User: The target is a DUF4890 domain-containing protein from Bacteroidales.

Target sequence: MKSTFRILLFIMTITFCGVNAYAQKDNRQRMTREQLAETQAKYITKEMAMDDVTAEKFIKTFCQFQKDVWALGPRPKRDSSNRSEAEAEQALEERFSHSQKILNLRKKYYIEYSKFLTPKQIEQVYKLEKEIMDRLYYRSQKRKNHQK

Starting minibinder: DLDNITISELAELMVEVLSEEEILEELATVYESNFAISPGLFSPVSERFPNNLLNGEDVSLTDEELEEMLKPP

All structures and binding effects here come from computation rather than measurement.

What do the binder mutations A36→I, L41→F and F49→W do in the first trial?

Advisor: Predicted binding is essentially unchanged, so the starting design remains the current lead. The loop phenylalanine rests against target K127 and K130 as leucine does, but loses the backbone hydrogen bond to K130. In helix 3, tryptophan gives up the contact with target Y137, while the isoleucine in helix 2 only grazes target L103.

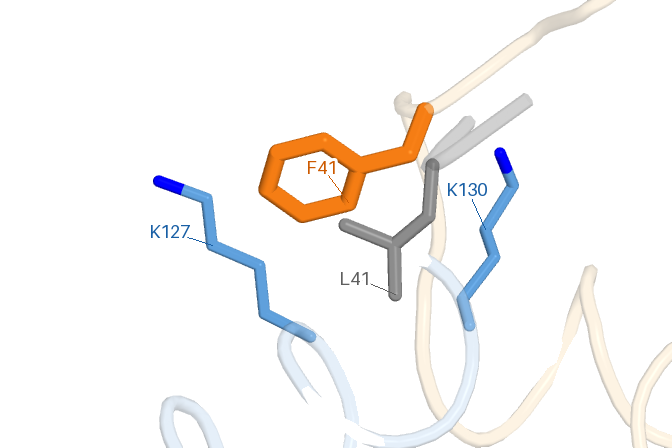
L41→F beside target K127 and K130, with the old side chain gray, the new one orange and target residues blue. The close-ups each come from a single predicted structure, whose polar contacts are dashed; the text follows the consensus of the predictions, so the two can differ.

User: What about V59→T?

Advisor: It performs about the same in silico and is not kept. This loop valine brushes target Y137 and Q141, whereas threonine makes a backbone hydrogen bond to Y137. Elsewhere, salt bridges to target R75 and K144 disappear.

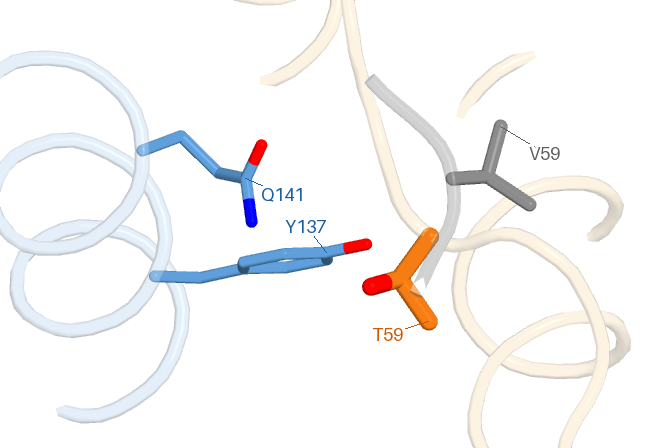
V59→T with target Y137 and Q141.

User: How does E32→S fare in helix 2?

Advisor: It is predicted to bind far worse and is dropped. Glutamate forms a salt bridge with target R75 and a hydrogen bond with S99. Short, neutral serine probably cannot replace these, though the variant cannot be placed reliably enough to tell.

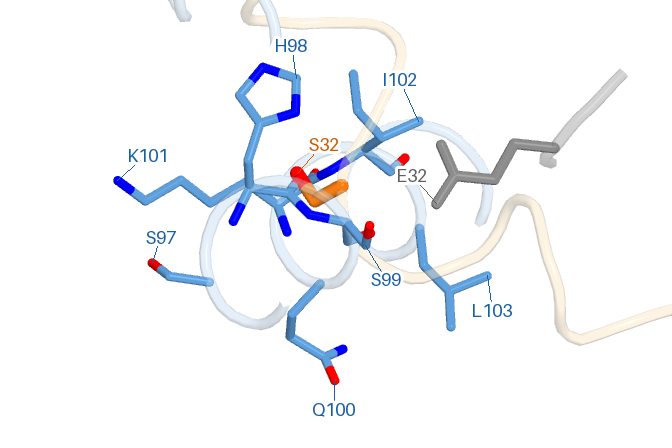
E32→S laid onto the earlier design's pose, near target S99, I102 and L103.

User: And L27→M in the same helix?

Advisor: The modelled interaction holds steady, and leucine stays. Methionine retains the contacts with target M133 and Y137 but loses L136, suggesting some latitude in hydrophobic shape.

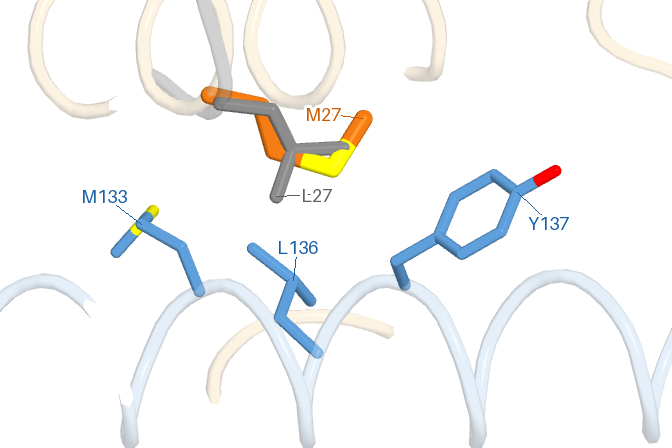
L27→M with target M133, L136 and Y137.

User: What happens with V30→R, L61→S and L70→W together?

Advisor: Predicted binding is unchanged, so none carries forward. In helix 2, arginine trades valine's contact with target K130 for a salt bridge to E129 and hydrogen bonds to Q40 and Q66. The loop serine adds a hydrogen bond to target Y137, and tryptophan in helix 4 exchanges target R135 for D134. The cost of removing water from polar groups may offset the new bonds.

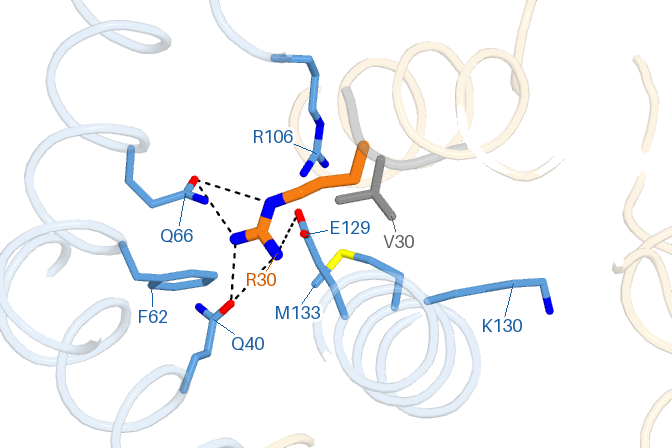
V30→R among target Q40, Q66, E129, K130 and M133.

User: What does S33→G do?

Advisor: It is expected to bind about as well, and the current lead stands. Serine in helix 2 hydrogen-bonds to target R106, which glycine hardly reaches, so that bond appears dispensable.

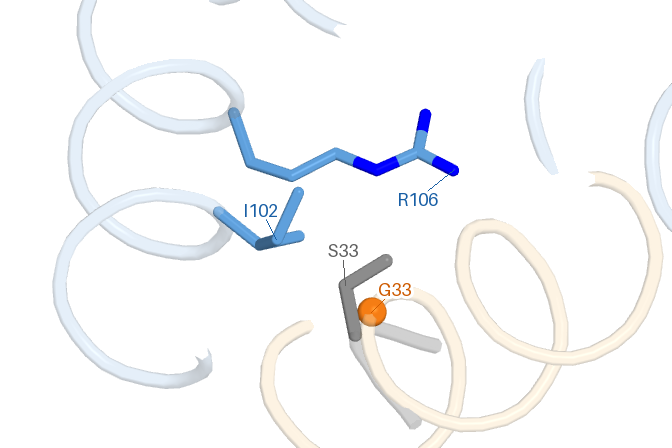
S33→G near target I102 and R106.

User: And E16→D in helix 1?

Advisor: Predicted binding stays level, and glutamate is retained. Both acids form a salt bridge with target R143, so the shorter side chain seems sufficient.

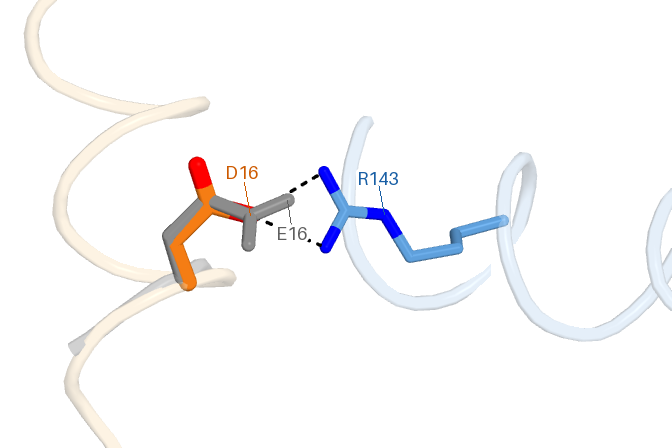
E16→D beside target R143.

User: How do I7→L, E26→A and V59→T compare with the current lead?

Advisor: The combination roughly matches it in silico and is set aside. Leucine in helix 1 keeps isoleucine's contacts with target Y43, I132 and R135 but loses E131. Alanine in helix 2 removes a salt bridge to target R33 and a hydrogen bond to W70, suggesting neither is essential here.

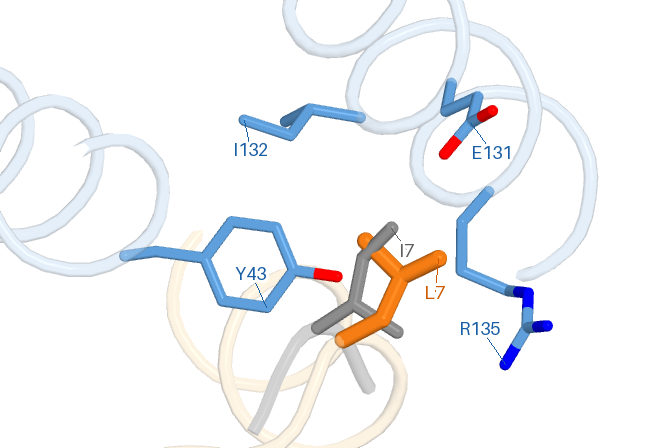
I7→L with target Y43, E131, I132 and R135.

User: What about L70→E in helix 4?

Advisor: The modelled interaction is about as strong, so leucine remains. Glutamate leaves target R135, adds a hydrogen bond to Y138 and pairs with K142. Binder E67 and D63 lose their bonds to those same partners, so the bonds seem merely to change hands.

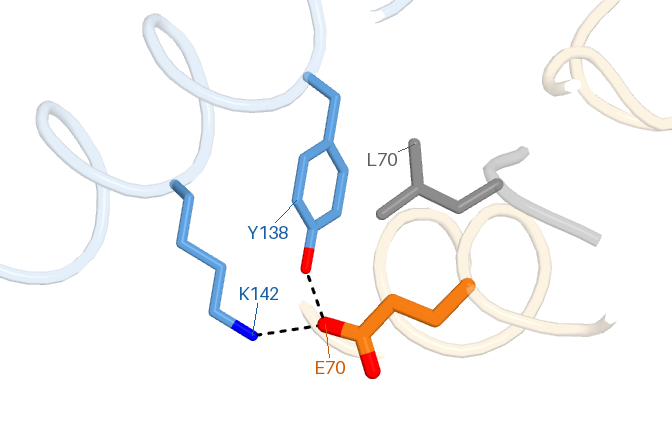
L70→E near target Y138 and K142, with the old binder laid onto the new pose.

User: What comes of I5→V, E20→K and D58→E?

Advisor: This variant is expected to be a much weaker binder and is discarded. In the current lead, I5 lies against target T39 and Y43, while binder E20, in helix 2, and D58, in a loop, pair with target K144. Lysine at position 20 could repel K144, but the variant has no dependable bound structure, and no single mutation can be blamed.

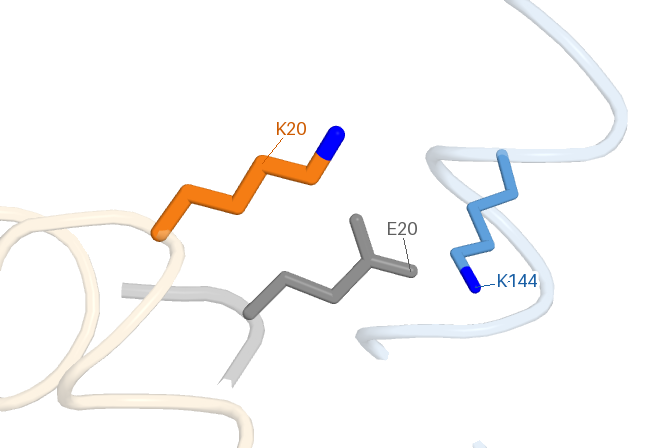
E20→K laid onto the earlier design's pose, beside target K144.

User: And T6→K, E22→Q and L61→Y?

Advisor: Predicted binding is unchanged, and none is adopted. Glutamine in helix 2 still touches target R33 but forfeits the salt bridge. In the loops, lysine only skims target Y43, like threonine, and tyrosine preserves leucine's contacts with target Y137 and N145.

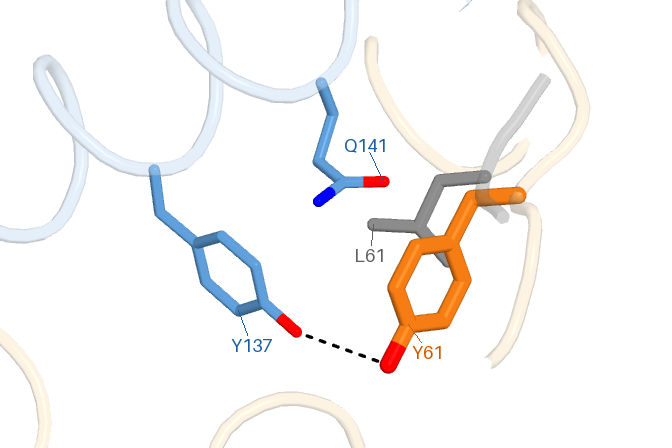
L61→Y near target Y137 and Q141.

User: How does I37→L do in helix 2?

Advisor: It is predicted to bind similarly, so isoleucine stays. Leucine keeps the contact with target Y126 and also reaches R106, while binder I23 loses target S140 and binder E25 loses its salt bridge to target R75.

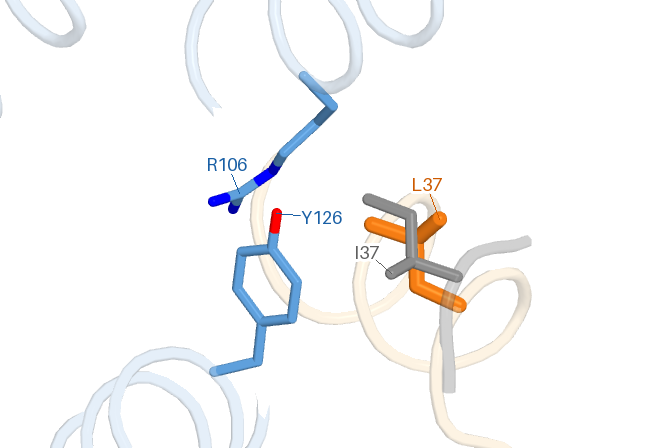
I37→L with target R106 and Y126.

User: What about M14→Y in helix 1?

Advisor: There is no clear change in predicted binding, and methionine stays. Tyrosine still meets target L36 and L136, swaps I132 for M133 and hydrogen-bonds to Q40. The site apparently accommodates a ring without rewarding it.

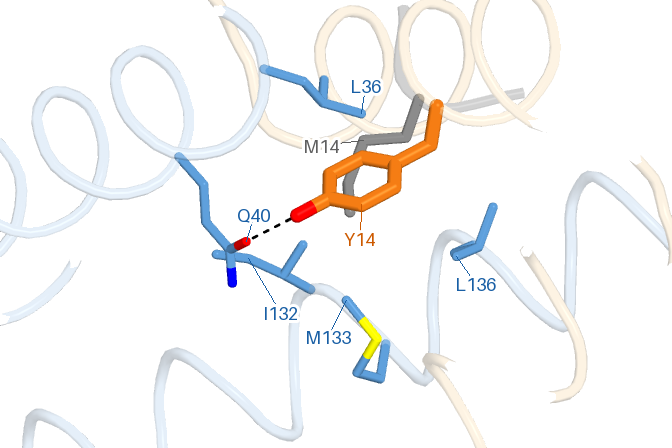
M14→Y among target L36, Q40, I132, M133 and L136.

User: What do N34→L, S38→M and V59→T do together?

Advisor: The modelled interaction gets stronger, and this becomes the current lead. Asparagine in helix 2 and serine in the following loop scarcely reach the target. Leucine now nestles against target R106, Y126 and K130, and methionine against E123 and Y126. Covering the tyrosine ring and the carbon stems of the charged residues plausibly explains the gain. Threonine makes a backbone hydrogen bond to target Y137 but is neutral alone, which points toward the other two mutations without separating them.

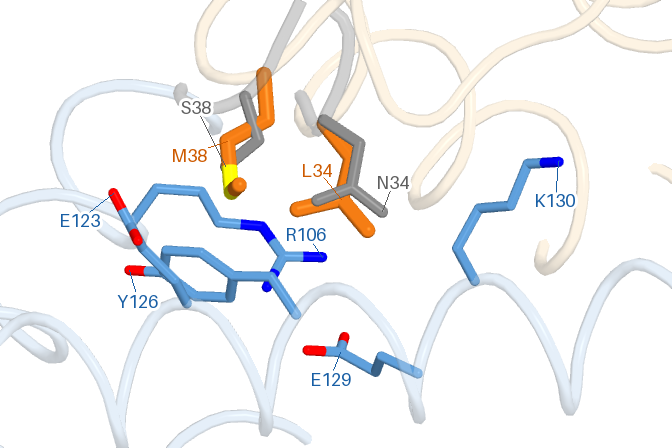
N34→L and S38→M with target R106, E123, Y126 and K130.

User: What does F35→Q do on that background?

Advisor: Predicted binding is improved, and the mutation joins the current lead. Neither side chain at this helix 2 position touches the target consistently, so contacts do not explain the result. A polar residue may better suit a position away from the interface.

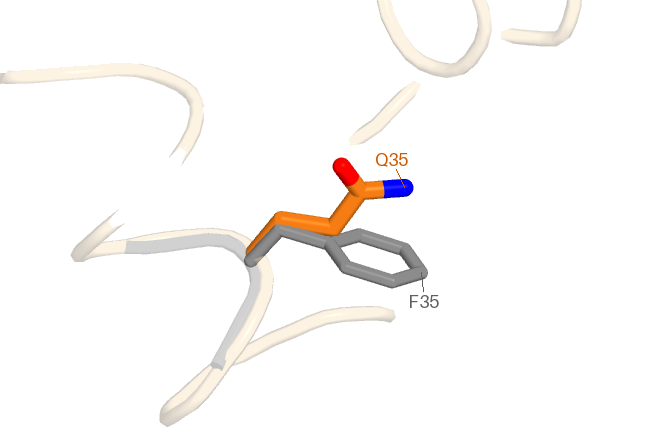
F35→Q, with no target residue close enough to draw.

User: And E47→V, P50→L and P73→V?

Advisor: The variant outperforms the current lead in silico, and all three carry forward. None of these positions has a stable target contact before or after. Elsewhere, binder L24 and L66 gain contact with target Y137, while binder L18 loses target R33. Replacing P50 might steady helix 3, since proline lacks a backbone hydrogen-bond donor, but that mutation is not tested alone.

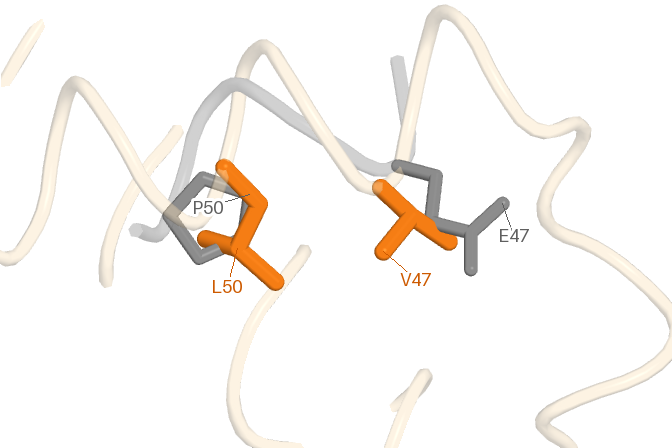
P50→L and E47→V, with no target residue close enough to draw.

User: Which design is best overall?

Advisor: The one carrying N34→L, F35→Q, S38→M, E47→V, P50→L, V59→T and P73→V, which is predicted to bind far better than the start, with a confidently modelled interface.

Its sequence: DLDNITISELAELMVEVLSEEEILEELATVYESLQAIMPGLFSPVSVRFLNNLLNGEDTSLTDEELEEMLKPV

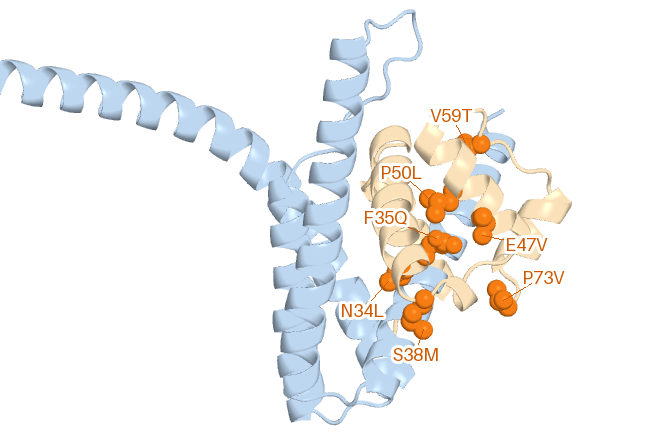
The final complex, with the target pale blue, the binder pale orange and side chains that differ from the start as orange spheres.

User: What does this target want from a binder?

Advisor: The predictions favor broad hydrophobic coverage of its helices. Binder I7, L10 and M14 together cover target L36, Y43 and I132; binder L27, V30 and Y31 gather on target M133; and binder L66 and L70 meet target Y138. Nonpolar side chains at binder positions 34 and 38, around target Y126, appear helpful as a pair. Away from the interface, the predictions favor glutamine at 35 and, as a group, V47, L50 and V73.

They also favor keeping binder E32 near target S99 and R75 and, less certainly, binder E20 beside target K144. They argue against serine at 32 and possibly a positive charge at 20, while extra polar bonds at 14, 30 or 70 bring no clear gain in the variants tried.